Scientist: The target is a DUF1659 domain-containing protein from Clostridia: MAVTESSKVSVLRLKFAVGETSGGDIKYKRKDIKNVKADATKEDVYAVGKALSDLLETKADVIAKVDEADLEKSM

The starting antibody Fv, with heavy (HC) and light (LC) chains each numbered sequentially, is: VH: EVKLEESGGGLVQPGGSMKLSCAASGFTFSNNNMDWVRQSPEKGLEWVAEIESKKYNYAIHYAESVKGRFTVSRDDSKSSVYLQMNSLRAEDTGIYYCSGQALKYWGQGTLVTVSA VL: QVVLTQSPGIMSASPGEKVTITCSASSSVVLVYWFQQKPGTSPKLWIYSVSFLMSGVPARFRGSGSGTSYSLTISRMEAEDAATYYCQQNKNGLRTFGGGTKLEIK

Predicted complex (target, then binder):
Amino acid sequence: MAVTESSKVSVLRLKFAVGETSGGDIKYKRKDIKNVKADATKEDVYAVGKALSDLLETKADVIAKVDEADLEKSM
Amino acid sequence: EVKLEESGGGLVQPGGSMKLSCAASGFTFSNNNMDWVRQSPEKGLEWVAEIESKKYNYAIHYAESVKGRFTVSRDDSKSSVYLQMNSLRAEDTGIYYCSGQALKYWGQGTLVTVSA
Amino acid sequence: QVVLTQSPGIMSASPGEKVTITCSASSSVVLVYWFQQKPGTSPKLWIYSVSFLMSGVPARFRGSGSGTSYSLTISRMEAEDAATYYCQQNKNGLRTFGGGTKLEIK
């Protein structure tokens, strides 16, 4: 019995530092760009994220790729 | 209101040198990458050089056609970017635009003519 | 360097017609931009990162594509859309432009 991934979703996430929590952690505002191909390389996703950030007045502090999938049994 | 104003263009003989300047206002210059782009009837738009912001350690990239002959630089305290052009050739003739923030902002351009 | 070939070089369209301009890359790229230029003015960034419209760009414009094949589409031509359009890419920090497409109104 094998387990497969389904409903794969990848997003490009830009995170912007906007302050600190009372505990001293950085607060982030985020902007997600949906429908990133799951097989996109880290280099390509970063290049897109940097290009989007470079057009903004406030640059992104973090560029991330977020991957999510459902886990299901093979039938 | 964003303004980019190029200056320093003119007529120069082949093999000569010229320095272009671009003064910027209306956006945070020190946070942004800056580019030079030229335009001629023969070649259309042609990217020339980029100098990145301090965040990216002022990294510089050149078009192959100008590498070794042109030098881009910036002075964040004056919100200015410069293009030193040496060993000029007839094919360097064109309107030179200063552009900023990932080619979002453009100046009016300054004409460079390389002719005997 | 990546060579961008635009097609057609020149075209005319009547008001209300659908317009498609293509940009073909000599090798695969991930970021393509479109610029609009009218005579006597500087280029304007029109579409960034393949498909995102700059602020103030009419919704009738669309950018699409991947790999080596990209396009700019106008769903319904307007007189104000007459201009020259350039595609541009920035692989490995090296930007190149297409040769331009002059779009005229009939």

Colleague: The structures and binding effects, however plausible, are computed rather than measured.

Scientist: True or false: relative to the starting design, our reference, LC Y48R+F52Y would favor binding.

Colleague: False; it is predicted to disfavor binding heavily. In the reference, framework residue LC Y48 lies against target L52 and L55, and LC F52 in CDR-L2 also meets L52. The variant cannot be placed reliably, and this pair alone cannot tell us which swap is responsible.

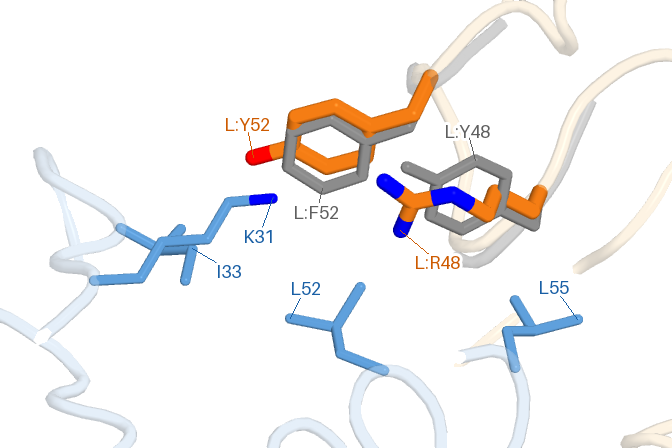
LC Y48R+F52Y laid onto the earlier pose, with old side chains gray, new ones orange, and target K31, I33, L52 and L55 blue. Here and below, any dashes link polar atoms that lie close in one sampled model; the text follows the consensus of the predictions, so the two can differ.

Scientist: True or false: LC Y48R alone makes a weaker binder.

Colleague: True, far weaker in the prediction, again with no dependable pose. This swap is damaging by itself, probably because a charged arginine is a poor cover for two target leucines.

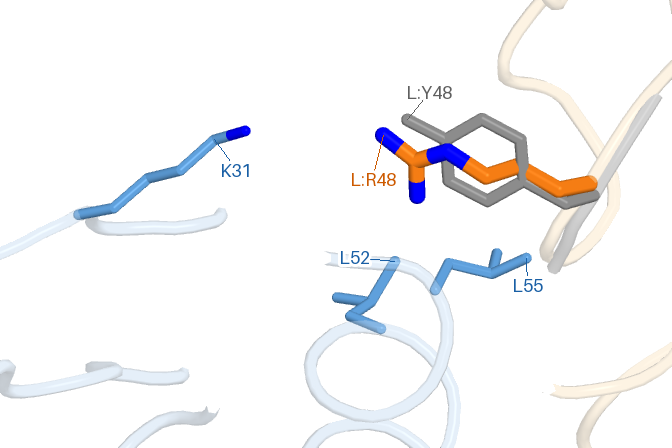
LC Y48R laid onto the earlier pose, near target K31, L52 and L55.

Scientist: Does LC L31F+Y48F represent an improvement?

Colleague: No, a large predicted regression. LC L31 in CDR-L1 normally nestles against A47, V48 and A51 on the target helix. A ring might fit badly there, or LC Y48 might need its hydroxyl, but the pose is uncertain and the effects cannot be separated.

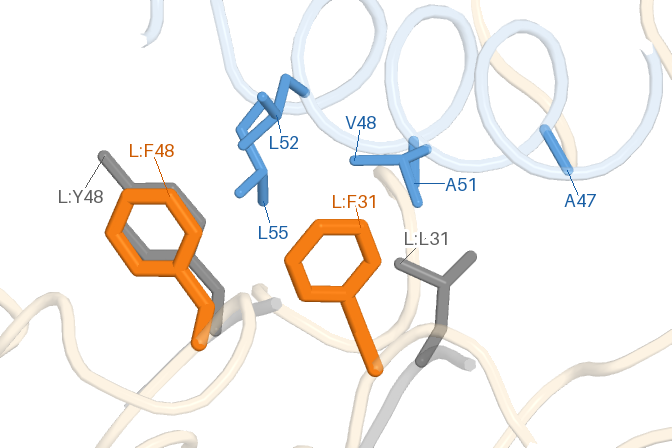
LC L31F+Y48F with target A47, V48, A51, L52 and L55.

Scientist: Would HC L103Q+K104I bind more weakly than the reference, or more strongly?

Colleague: More strongly, by the prediction, so it becomes the reference. In CDR-H3, HC I104 rests against target L55, which the lysine only grazes, while HC 103 makes no lasting target contact before or after. This step alone gives neither swap the credit.

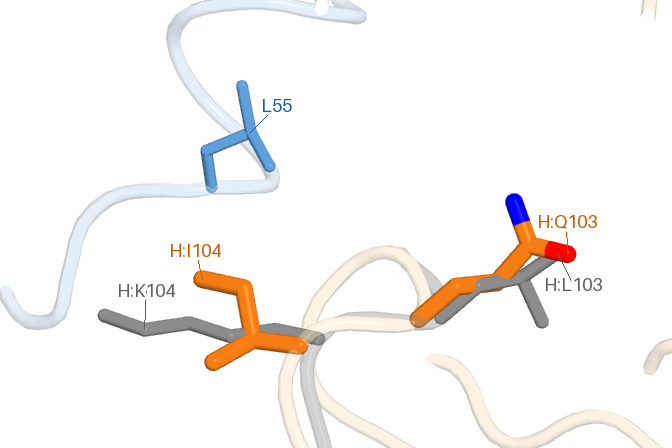
HC L103Q+K104I with target L55.

Scientist: True or false: relative to this new reference, LC L31G would favor binding.

Colleague: False; predicted binding falls sharply, and no trustworthy pose emerges. Glycine removes the side chain covering target A47, V48 and A51, which suggests that this nonpolar contact is an anchor.

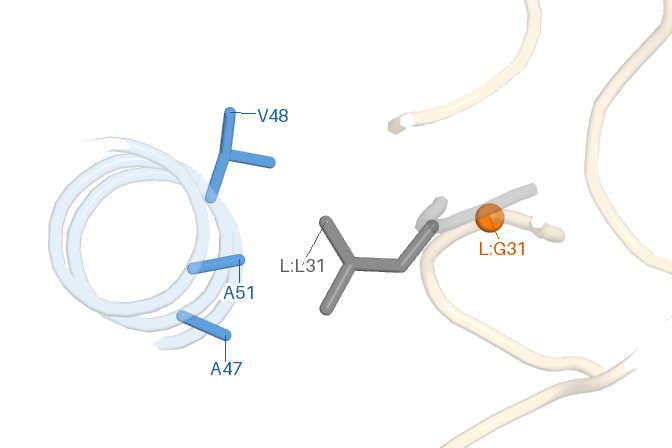
LC L31G with target A47, V48 and A51.

Scientist: True or false: HC I104K, restoring the lysine, weakens binding.

Colleague: False, it is predicted to strengthen it, and this becomes the reference. The lysine still lies against target L55, presumably through its carbon stem. HC K55 gains contact with target K59 and a hydrogen bond to the A60 backbone, while LC Y48 bonds to the backbone of target A51. Only HC L103Q now differs from the start, so it earns the credit, perhaps by influencing the loop's shape.

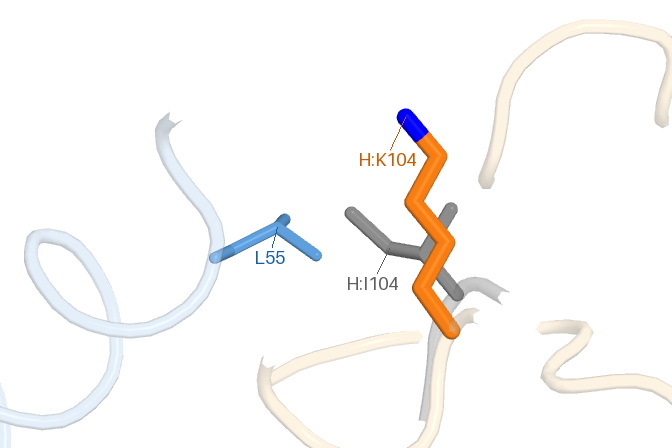
HC I104K with target L55.

Scientist: Is LC F52G an improvement?

Colleague: No; modelled binding is neither better nor worse. The ring's contact with target L52 disappears, and LC Y48 lets go of target A51, while HC Q101 gains contact with target L55. The ring seems dispensable, though a tie leaves the reference unchanged.

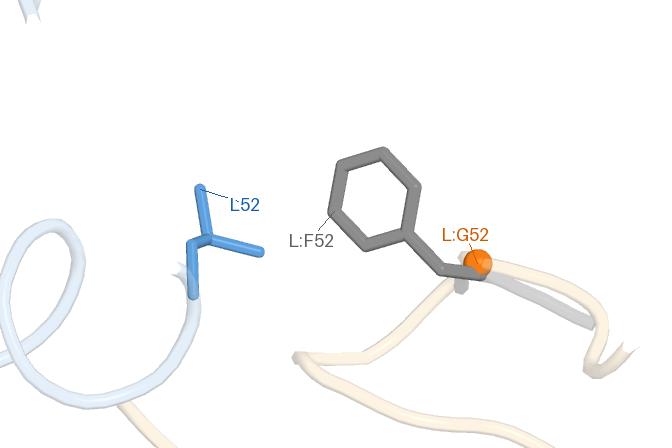
LC F52G with target L52.

Scientist: Would LC V30N bind more weakly or more strongly?

Colleague: More weakly, the prediction says. This CDR-L1 valine touches target D44, and asparagine keeps that contact while adding a hydrogen bond. However, HC K55 loses target K59 and A60, and LC Y48 loses its bond to target A51. The new bond may not repay those losses and the cost of stripping water from an amide.

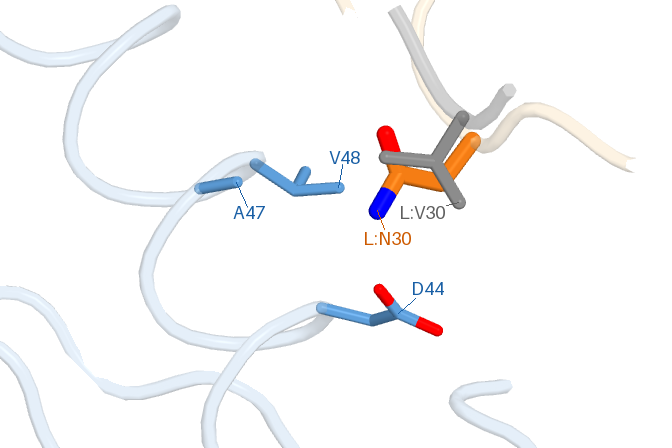
LC V30N with target D44, A47 and V48.

Scientist: True or false: HC K55R would favor binding.

Colleague: False; binding is expected to stay about the same. In CDR-H2, arginine reaches target K59 and hydrogen-bonds to the A60 backbone just as lysine does, so either long, basic side chain seems to serve. A new bond from HC Y56 to target D54 brings no evident benefit.

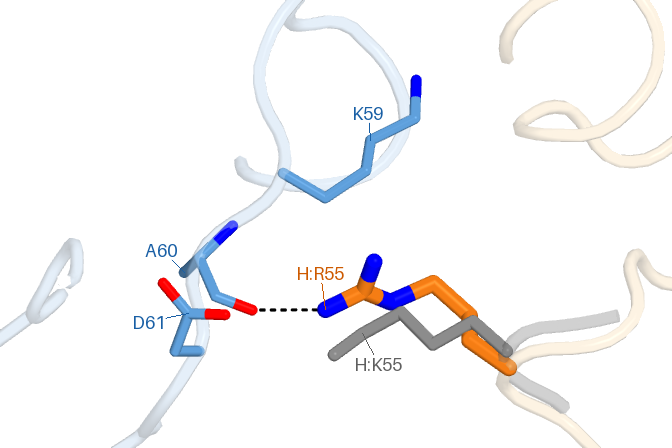
HC K55R with target K59, A60 and D61.

Scientist: True or false: LC M54A makes a weaker binder.

Colleague: False; its computed binding barely shifts. Shortening this CDR-L2 residue removes its contact with target L55. HC K104 also leaves that leucine and LC Y48 leaves target A51, but HC Q101 settles against target L55, possibly compensating.

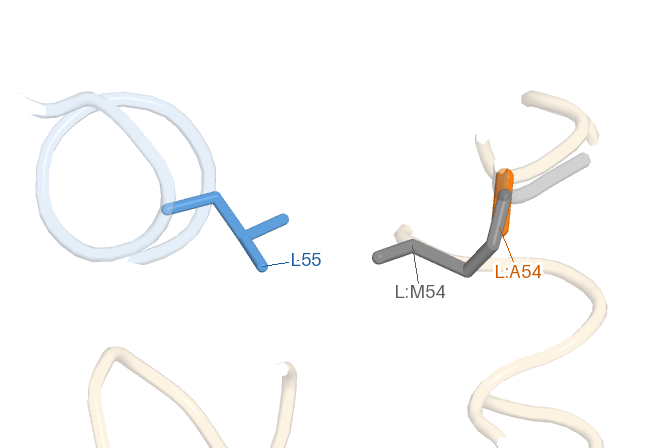
LC M54A with target L55.

Scientist: Does HC N33P improve binding?

Colleague: No; the prediction is about level. In the reference, this CDR-H1 asparagine only brushes target K50 and D54, and proline just skims D54, so there may be little to lose. Elsewhere, HC E52 comes near the like-charged target D54, and HC K55, HC K104 and LC Y48 lose contacts, while HC Q101 gains contact with target L55.

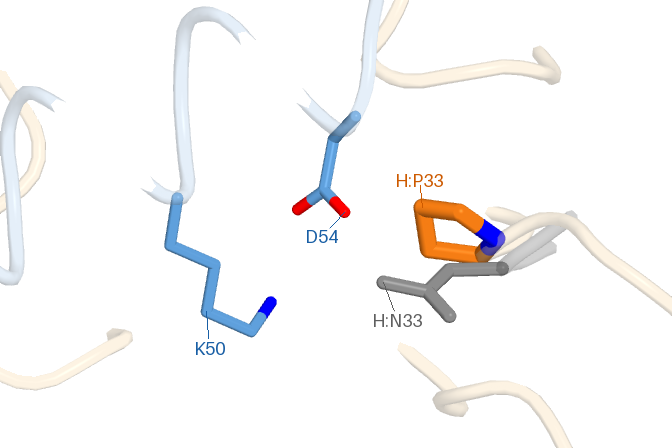
HC N33P with target K50 and D54.

Scientist: Would LC L31W be weaker than the reference, or stronger?

Colleague: Weaker, as modelled. Tryptophan reaches target V48 and A51 but misses A47, while LC Y48 loses target A51 and HC K55 loses target K59. Taken with the glycine result, this suggests that the patch needs a nonpolar side chain of about leucine's size and shape.

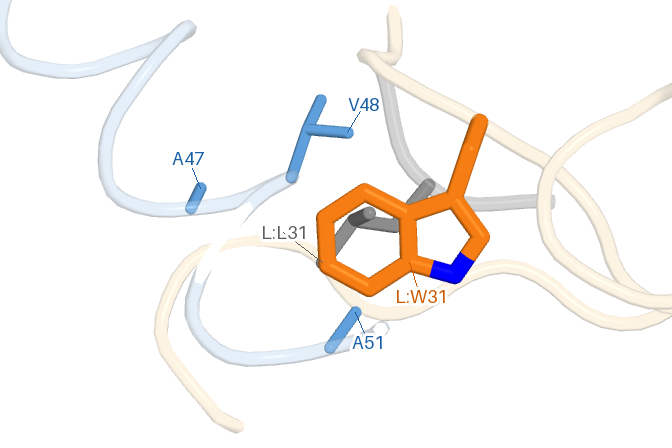
LC L31W with target A47, V48 and A51.

Scientist: True or false: HC Y105H would favor binding.

Colleague: False; predicted binding is essentially unaffected. This CDR-H3 tyrosine hydrogen-bonds to target E57 in the starting design but hardly reaches it in the reference. Histidine makes no persistent contact, and apparently little depends on having one.

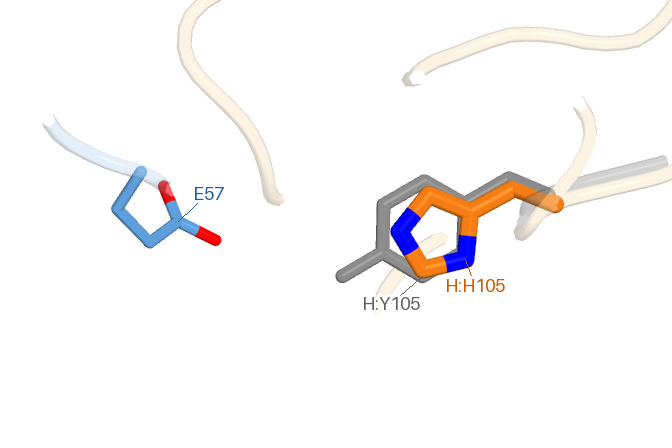
HC Y105H with target E57.

Scientist: True or false: LC Y33F weakens binding.

Colleague: False; computed binding hardly changes, although the pose shifts. Without its hydroxyl, this CDR-L1 ring goes from grazing target A51 to leaning on L52. HC N33 engages target D54 and HC Q101 meets target L55, but LC L31 loses target A47 and A51, and HC K55 loses target K59. The gains and losses may cancel.

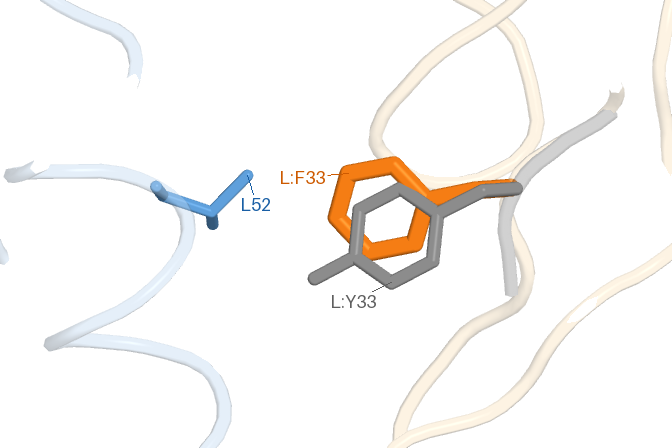
LC Y33F near target L52, with the old binder laid onto the new pose.

Scientist: Does LC S49V represent an improvement?

Colleague: Yes, a predicted improvement, and it becomes the reference. The CDR-L2 serine sits at the fringe of target V48 and L52, whereas valine presses against L52. A small, branched, nonpolar group plausibly suits that leucine better than a hydroxyl does. HC Q101 also gains contact with target L55, while LC Y48 gives up target A51, so that backbone bond appears optional.

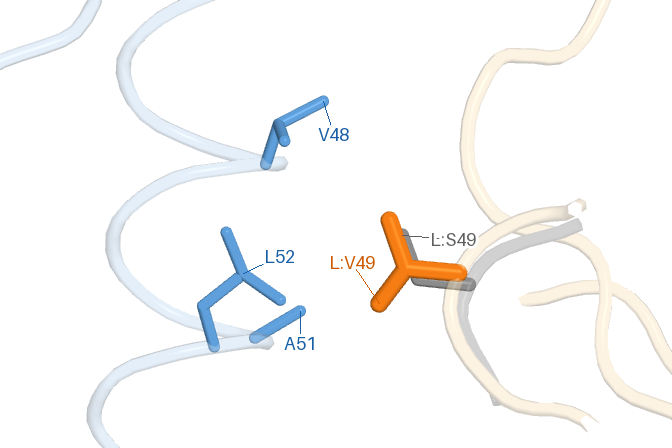
LC S49V with target V48, A51 and L52.

Scientist: Would HC A102M bind more weakly than that reference, or more strongly?

Colleague: More weakly, according to the prediction. The CDR-H3 alanine sits against target D54 and L55. Methionine keeps both and adds A51, while HC T28 and HC Y56 gain hydrogen bonds to target E57 and D54, respectively. These contacts do not explain the decline; strain from the longer side chain is one possibility.

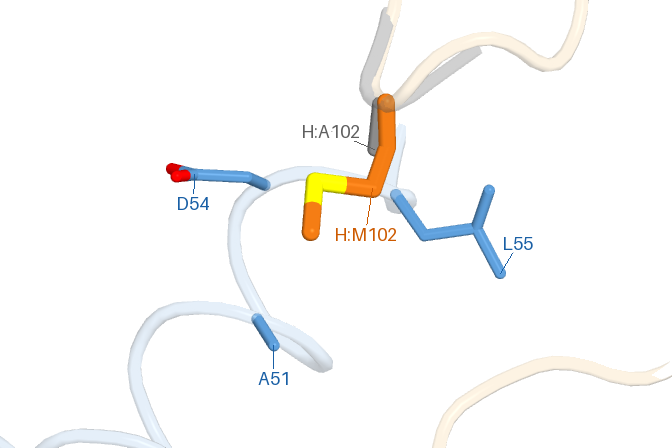
HC A102M with target A51, D54 and L55.

Scientist: Which design is best overall?

Colleague: The one carrying HC L103Q and LC S49V, with HC K104 restored. It has a confidently modelled interface and is predicted to bind far better than the start: VH: EVKLEESGGGLVQPGGSMKLSCAASGFTFSNNNMDWVRQSPEKGLEWVAEIESKKYNYAIHYAESVKGRFTVSRDDSKSSVYLQMNSLRAEDTGIYYCSGQAQKYWGQGTLVTVSA VL: QVVLTQSPGIMSASPGEKVTITCSASSSVVLVYWFQQKPGTSPKLWIYVVSFLMSGVPARFRGSGSGTSYSLTISRMEAEDAATYYCQQNKNGLRTFGGGTKLEIK

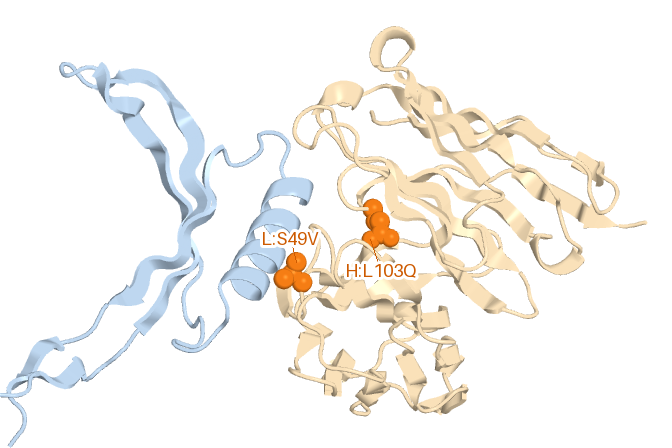
The final complex, with the target pale blue, the binder pale orange, and HC L103Q and LC S49V as orange spheres.

Scientist: What does this target want from a binder?

Colleague: The predictions favor a well-fitted, mostly nonpolar cover for its helix. That means leucine at LC 31 against target A47, V48 and A51, tyrosine at LC 48 across target L52 and L55, and valines at LC 30 and LC 49. In CDR-H3, they favor a small alanine at HC 102, glutamine at HC 103 despite its lack of steady contact, and lysine over isoleucine at HC 104.

Polar contacts surround this core. HC E52 forms a salt bridge with target K50, and HC N32, N33 and Q101 hydrogen-bond to target K59, D54 and the L55 backbone, respectively. Of these, only HC N33 is varied, and it tolerates its swap, as do HC 55, HC 105, LC 33, LC 52 and LC 54.

The predictions argue against arginine at LC 48, glycine or a bulky ring at LC 31, asparagine at LC 30 and methionine at HC 102. They appear to favor side chains that fit the helix over those that simply add contacts.